The binder, a 94-residue minibinder, lays a four-stranded sheet across a largely helical face of its target, a STAS domain-containing protein from Pseudomonadota. That face has a nonpolar middle, rich in leucine and alanine, and a rim of charged side chains. All structures and binding outcomes described here come from computation, not from measurement.

Target sequence: MTGNRPSRDAEAIAISDALTFDTVARMLAASESWFRPDAGPLTIDLAGATRVDSAGVALLLEWQERAERAGRKLNFVRAAEQVHQIVQVSGLGKALDLR

Starting binder: GDKYIFTAYRVKDEEDDYVIGVLIYQKDGDPENAFAFIVRYDIEGDKIKTTSLFFRDEIIPKEEIKELLEEDPEILKVFEKLVEKIKSGEFEEQ

Predicted complex (target, then binder):
């Protein structure tokens, strides 16, 4: 099926590192330029995030906040099961658009 | 030294107006000695509605969280810091 890409004009950023207590500060610094104002929808692809703990989910929430301040819709794709589990247990479904 | 990472996100629509607050604590910068609180704070009622606690990879059952807050001063201190940060209104500026 060839229709799996994000909406047209959507920017996509692929994560290639773990999202954990060890990496959160580096990932926050790396992400400072991602949230340009009024640049249309943004997709963050989590397939390459080999490990995500609770600090990583906090990072996703911070990214959601930054996207909203920039006026951009943000969604996450290909999150591992552990991400979905943490989101479900913590009631983050309205805050984080996990696809 | 101890490390704290705070983030918050306000959910507001026709039926809801609440903040999801997260505080991550890493004792002495050690990822093996870390935990995180995630809470829902209802702005209208000025109260915490739900609390989740995660020790590294472990999800702490809801019934145990109350006991931990009563028995462990370090966990209580971190929870109180999260509440302080939410109520200070820092989430409106992030």
């Amino acid at each position: 099926m060839t229709g799996n890409r994000p909406s047209r004009d959507a920017e996509a950023i692929a994560i290639s590192d773990a999202l954990t207590f060890d990496t959160v500060a580096r990932m926050l610094a790396a992400s400072e330029s991602w949230f340009r104002p009024d640049a249309g929808p943004l997709t963050i692809d989590l397939a390459g995030a080999t490990r995500v703990d609770s600090a990583g989910v906090a990072l996703l929430l911070e990214w959601q906040e930054r996207a909203e301040r920039a006026g951009r819709k943000l969604n996450f794709v290909r999150a591992a099961e552990q991400v979905h589990q943490i989101v479900q247990v913590s009631g983050l479904g309205k805050a984080l658009d996990l696809r | 030294g101890d490390k704290y990472i705070f983030t918050a996100y306000r959910v507001k629509d026709e039926e809801d107006d609440y903040v999801i607050g997260v505080l991550i604590y890493q004792k002495d910068g050690d990822p093996e000695n870390a935990f995180a609180f995630i809470v829902r704070y209802d702005i209208e009622g000025d109260k915490i509605k739900t609390t989740s606690l995660f020790f590294r990879d472990e999800i702490i059952p809801k019934e145990e969280i109350k006991e931990l807050l009563e028995e462990d001063p370090e966990i209580l201190k971190v929870f109180e810091k999260l509440v302080e940060k939410i109520k200070s209104g820092e989430f409106e500026e992030q």

Each round makes swaps in the working design, the best binder so far, and is judged against it. Swapped residues always belong to the binder.

## Round 1: I24L/A34G

I24, on the second strand, rests against target F21, A55 and A58, while A34, in a loop, also meets F21. Predicted affinity is far lower, and the starting binder remains the working design. No reliable bound arrangement emerges. Reshaping one side chain and removing another may loosen the fit around target F21.

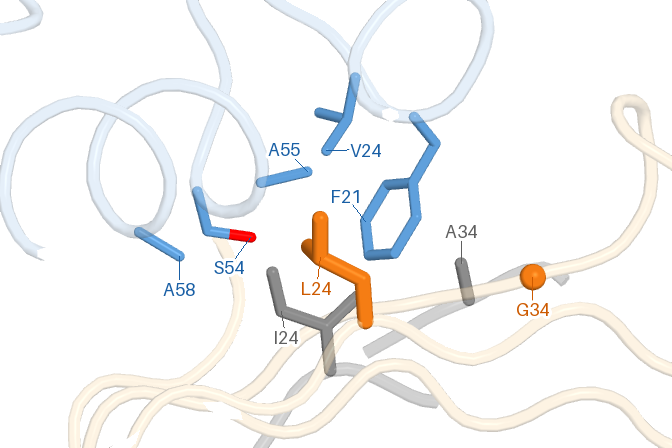
I24L/A34G overlaid on the earlier pose, with old side chains gray, new ones orange, and target residues including F21, A55 and A58 blue. Throughout, dashed lines are the polar contacts of just the one model drawn; the text goes by what most predictions agree on, which may be fewer bonds.

## Round 2: A36H/F54N/Q94Y

A36 grazes target S54, F54 lies against target S54 and I86, and Q94 makes a backbone hydrogen bond to target R69. The swaps give much lower predicted affinity and are dropped. The variant cannot be placed with confidence, perhaps because a small, polar asparagine covers target I86 poorly.

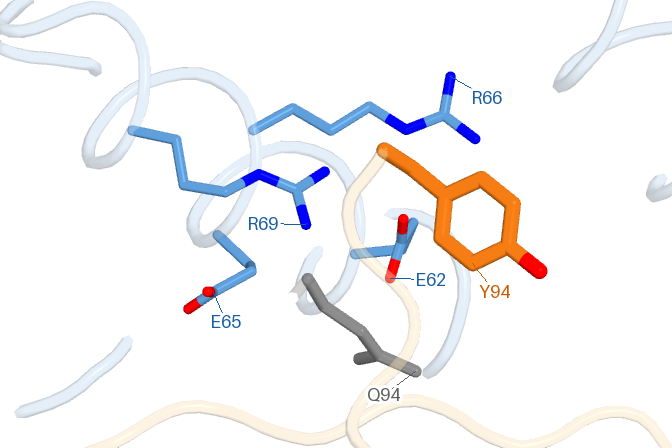
Q94Y overlaid on the earlier pose, near target E62, E65, R66 and R69.

## Round 3: Y9K/T50K

Y9, on the first strand, spans target L61, Q64, E65, E68 and A95 and hydrogen-bonds to E68. T50 has no lasting contact. Predicted affinity falls sharply, and the binder's placement becomes uncertain. Lysine might seem a good partner for glutamates, but it probably cannot replace the ring's broad packing surface.

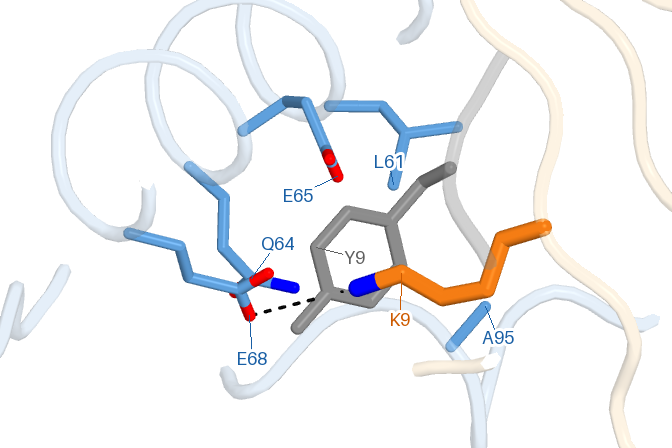
Y9K beside target L61, Q64, E65, E68 and A95.

## Round 4: Y18L/I59V/Q94K

Y18 brushes target K94, loop residue I59 sits on target Q85 and V89, and Q94 has its backbone bond to target R69. This set is discarded with far lower predicted affinity. There is no dependable complex to inspect, though the shorter valine may reach target V89 less well.

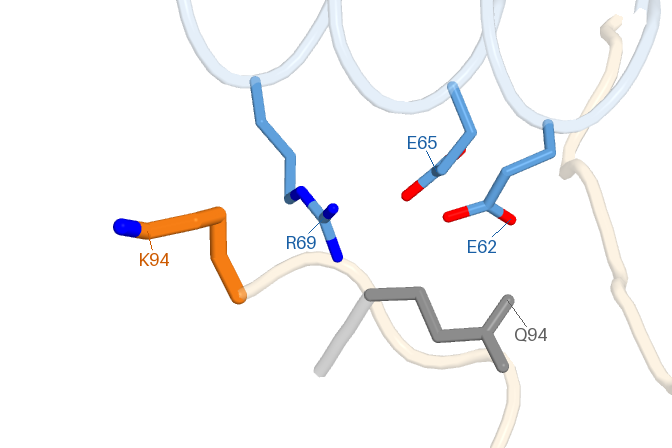
Q94K overlaid on the earlier pose, near target E62, E65 and R69.

## Round 5: D13P/I20F/E93T

D13 forms a salt bridge with target K94, I20 nestles against target L61 and L92, and E93 makes a backbone hydrogen bond to target R69. Predicted affinity comes out much lower.

P13 has no stable contact, F20 leaves target L61 to lie on G91, L92 and A95, and T93 meets target E62 instead of R69. Binder T7, V11 and Q94 also lose contacts with target L61, K94 and R69, respectively. The lost salt bridge and a ring that nudges the sheet aside could both contribute.

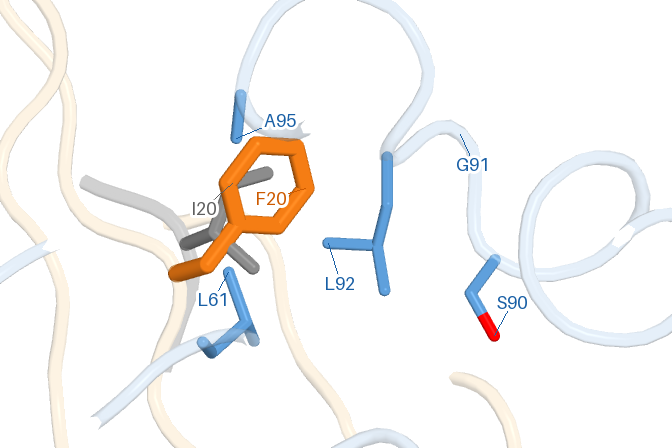
I20F among target L61, S90, G91, L92 and A95.

## Round 6: T7I/F54T/Q94K

T7 touches target A58, L61 and E62 and hydrogen-bonds to E62. F54 covers target S54 and I86, and Q94 bonds to target R69. The result is far lower predicted affinity, with no trustworthy pose. Isoleucine lacks the hydroxyl used at position 7, and threonine is much smaller than the ring at 54; either could matter.

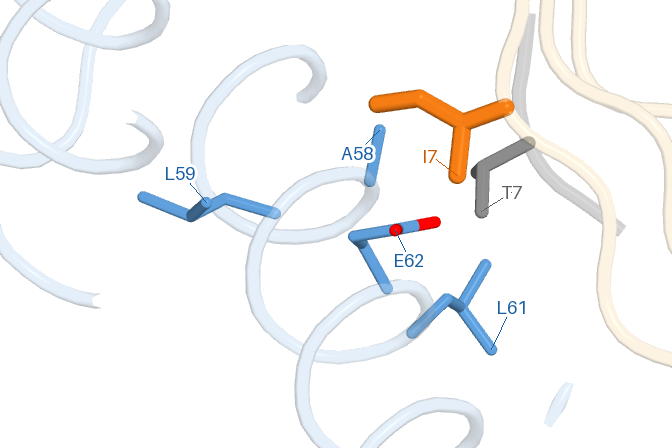
T7I beside target A58, L59, L61 and E62.

## Round 7: R10F/F35I/A36M

All three residues only skim the target: R10 at E65 and E68, F35 at F21, and A36 at S54. Predicted affinity is much lower, and no clear binding mode remains. Such light contacts do not explain the loss, which might reflect crowding or a disturbed sheet.

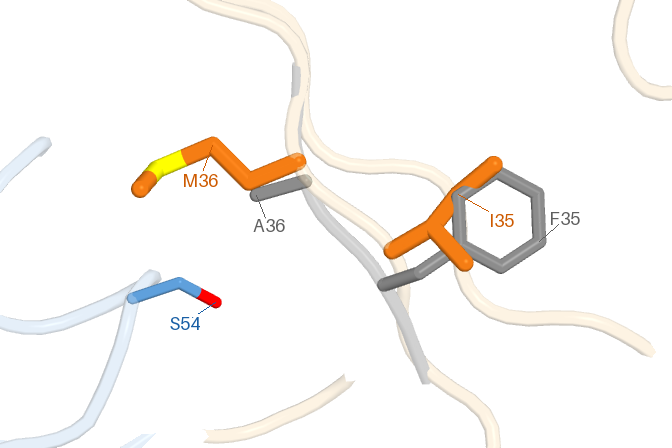
A36M and F35I near target S54.

## Round 8: F54L/D57N

F54, on the fourth strand, presses on target S54 and I86, while D57 lightly touches target D53. With this pair, predicted affinity drops a long way and the pose is unresolved. Leucine is still nonpolar, so ring shape may matter, although the lost charge at 57 cannot be ruled out.

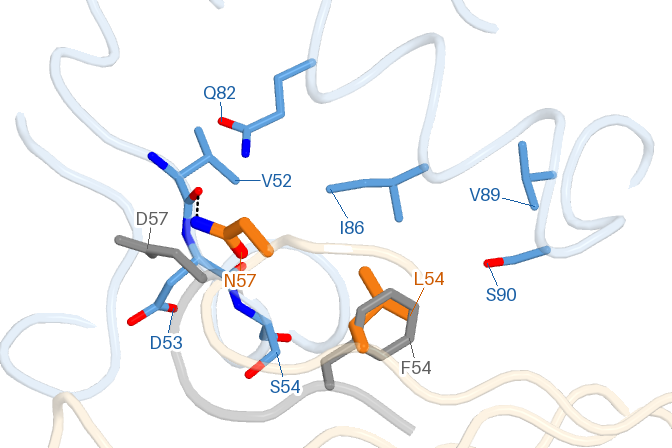
F54L/D57N with target residues including D53, S54 and I86.

## Round 9: I5F/Q26M

I5, on the first strand, just reaches target V24, and Q26, on the second, just reaches target F21. Predicted affinity is far higher, and both swaps enter the working design.

F5 now lies against target L28 and E62, and M26 against target F21. The unchanged binder R56 gains contact with target F21 and a salt bridge to D53, while nearing the positively charged R51. Larger or less polar side chains probably fill space left open at this edge, though neither swap can be credited alone.

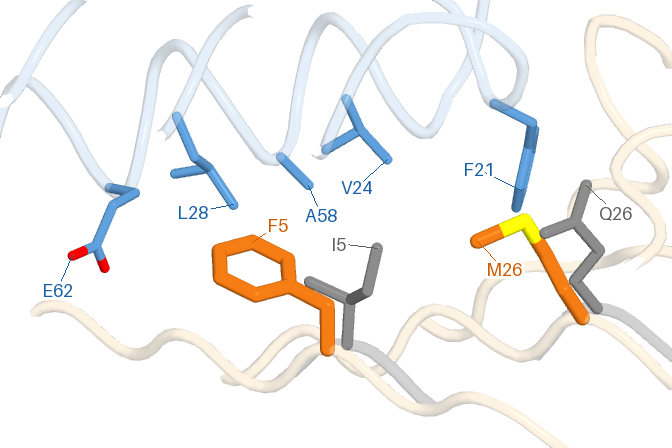
I5F/Q26M with target F21, V24, L28, A58 and E62.

## Round 10: Y9N/V11Y/I24P

Y9 lies along the target helix from L61 to E68, V11 meets target K94 and A95, and I24 meets target F21 and A55. Against the new working design, predicted affinity is much lower. The binder finds no convincing position. Proline may break the strand's hydrogen bonding, and asparagine offers far less surface than tyrosine.

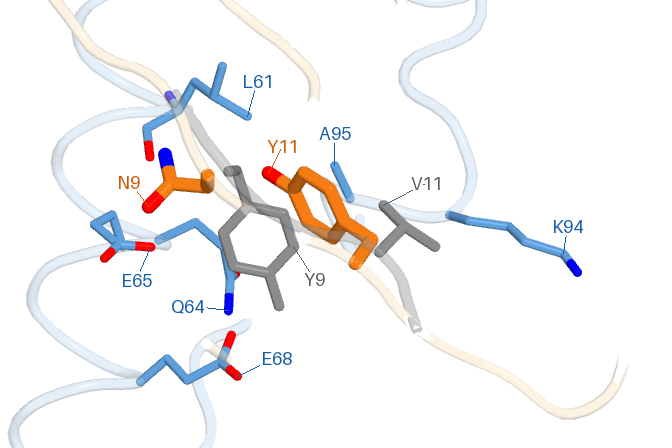
Y9N and V11Y overlaid on the earlier pose, near target L61, E68, K94 and A95.

## Round 11: A8L/R56H/D57S

A8 grazes target E65. R56 leans on target F21, forms salt bridges with D22 and D53, and makes backbone hydrogen bonds with S54. D57 touches target D53 and has a backbone bond to Q82. These swaps leave predicted affinity far lower.

H56 keeps only one backbone bond to target S54, while L8 and S57 make faint contact. Binder S52 gains target S90, but T7 loses packing against target L61 and E62. A likely cause is that histidine, shorter and mostly neutral, cannot bridge the two aspartates.

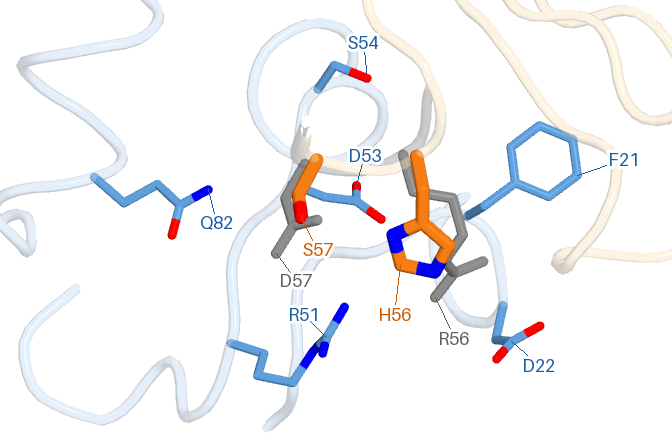
R56H and D57S with target F21, D22, R51, D53, S54 and Q82.

## Round 12: I20L/A34L/F54I

I20 contacts target L61 and L92, A34 contacts target F21, and F54 contacts target S54 and I86. A steep fall in predicted affinity follows, and the new contacts cannot be assigned. Every swap stays nonpolar, which suggests that size and branching matter here too.

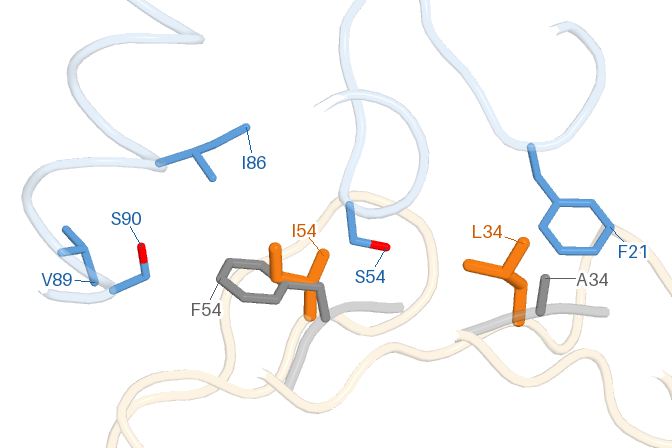
F54I and A34L with target F21, S54, I86, V89 and S90.

## Round 13: V11D/I24Y/D57N

V11 rests on target K94 and A95, I24 on target F21 and A55, and D57 on target D53, with a backbone bond to Q82. The variant has much lower predicted affinity and no well-defined complex. Tyrosine may be too bulky at 24, and aspartate at 11 could be costly to bury.

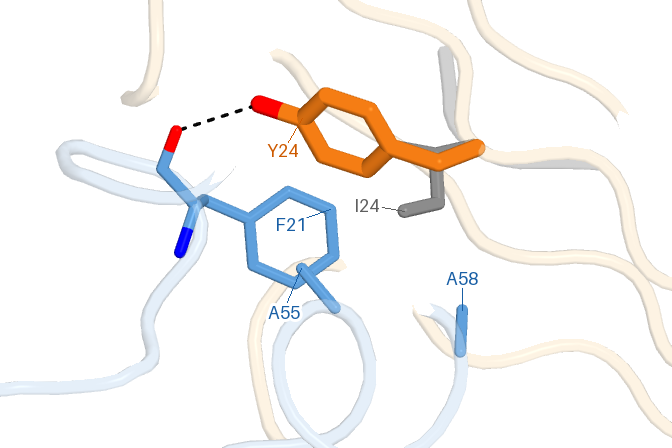
I24Y beside target F21, A55 and A58.

## Round 14: Y18K/P31K/F54W

Y18 skims target G91 and K94, P31 sits against target F21 and D22, and F54 covers target S54 and I86. Predicted affinity ends up far lower, with the pose in doubt. Tryptophan may overfill the space by target I86, or losing proline may loosen the binder's loop.

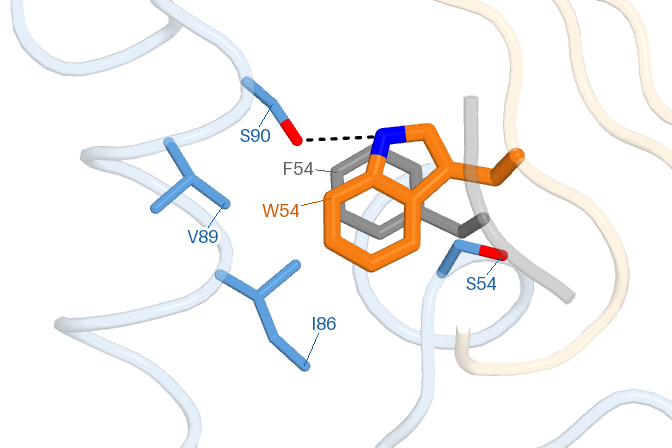
F54W beside target S54, I86, V89 and S90.

## Round 15: A34G/R40L/D46E

A34 touches target F21, whereas R40 and D46 have no consistent contact. Predicted affinity is higher, and all three swaps join the working design.

G34 now only brushes target F21, L40 lightly meets target S90, G91 and L92, and E46 still has no steady partner. Binder F5 gains target A58, while V11 loses target A95. Leucine may suit this uncharged patch better than arginine, but the contacts do not single out a cause. Since A34G is tolerated here, I24L becomes the likelier problem in round 1, although the backgrounds differ.

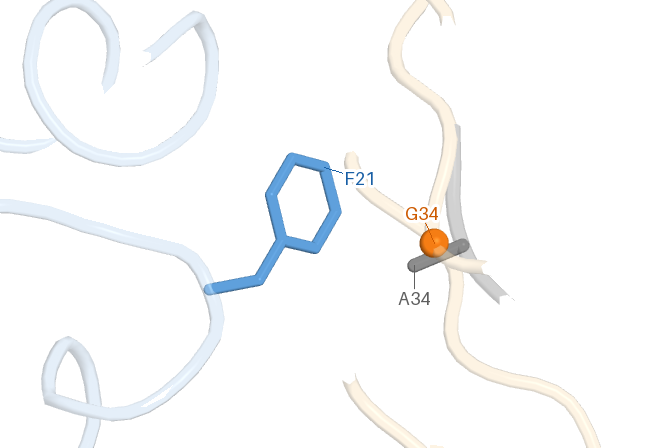
A34G beside target F21.

## Round 16: A8W/Y9V/R56E

A8 grazes target E65, Y9 covers the same helix and bonds to target E68, and R56 pairs with target D22 and D53. Predicted affinity is much lower, so the working design stands.

W8 gains packing on target E65, but V9 no longer reaches E68 or A95. E56 keeps the backbone bonds to target S54, yet loses both salt bridges and puts a negative charge beside D53. Packing also shifts, with target A58 passing from binder F5 and T7 to I24. Charge repulsion and the missing tyrosine probably outweigh the gains.

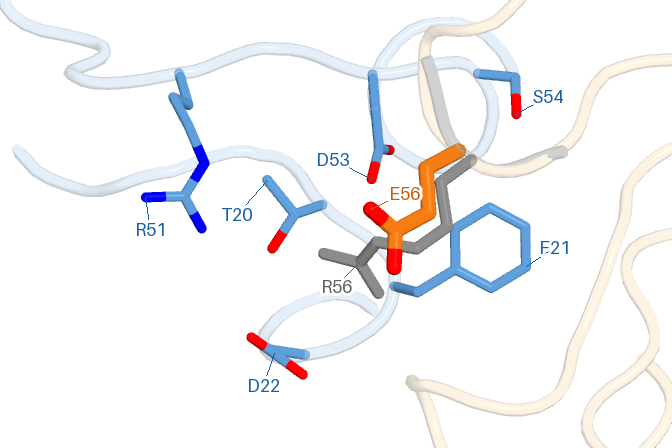
R56E with target T20, F21, D22, R51, D53 and S54.

## What this target wants

The best design carries I5F/Q26M/A34G/R40L/D46E, with a confidently modelled interface and far higher predicted affinity than the start.

Final binder: GDKYFFTAYRVKDEEDDYVIGVLIYMKDGDPENGFAFIVLYDIEGEKIKTTSLFFRDEIIPKEEIKELLEEDPEILKVFEKLVEKIKSGEFEEQ

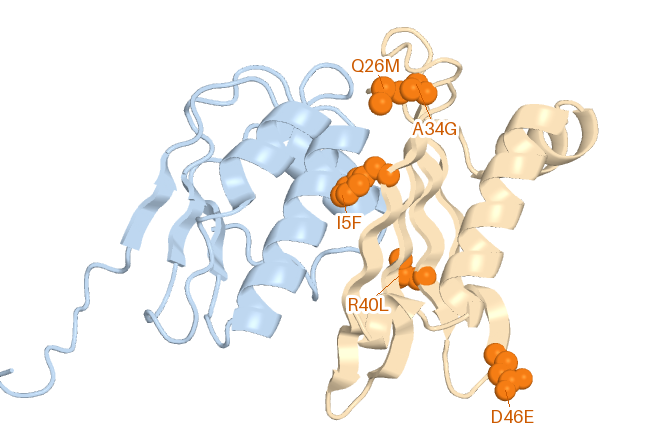
The final complex, with the target pale blue, the binder pale orange, and side chains that differ from the start as orange spheres.

The predictions favor closely fitted nonpolar side chains across the middle: binder F5 on target L28 and A58, I20 on L61 and L92, I24 and M26 on F21, F54 on I86, and I59 on V89. At the rim they favor polar partners: the hydroxyls of binder T7 and Y9 for target E62 and E68, acidic D13 and D16 for target K94, and a long, positive R56 for target D22 and D53.

They argue against an acid beside target D53, and against replacing binder Y9, I20, I24 or F54, where every variant tried has far lower predicted affinity, even with similar chemistry. Because swaps always come in groups, each of these single-position preferences remains an inference.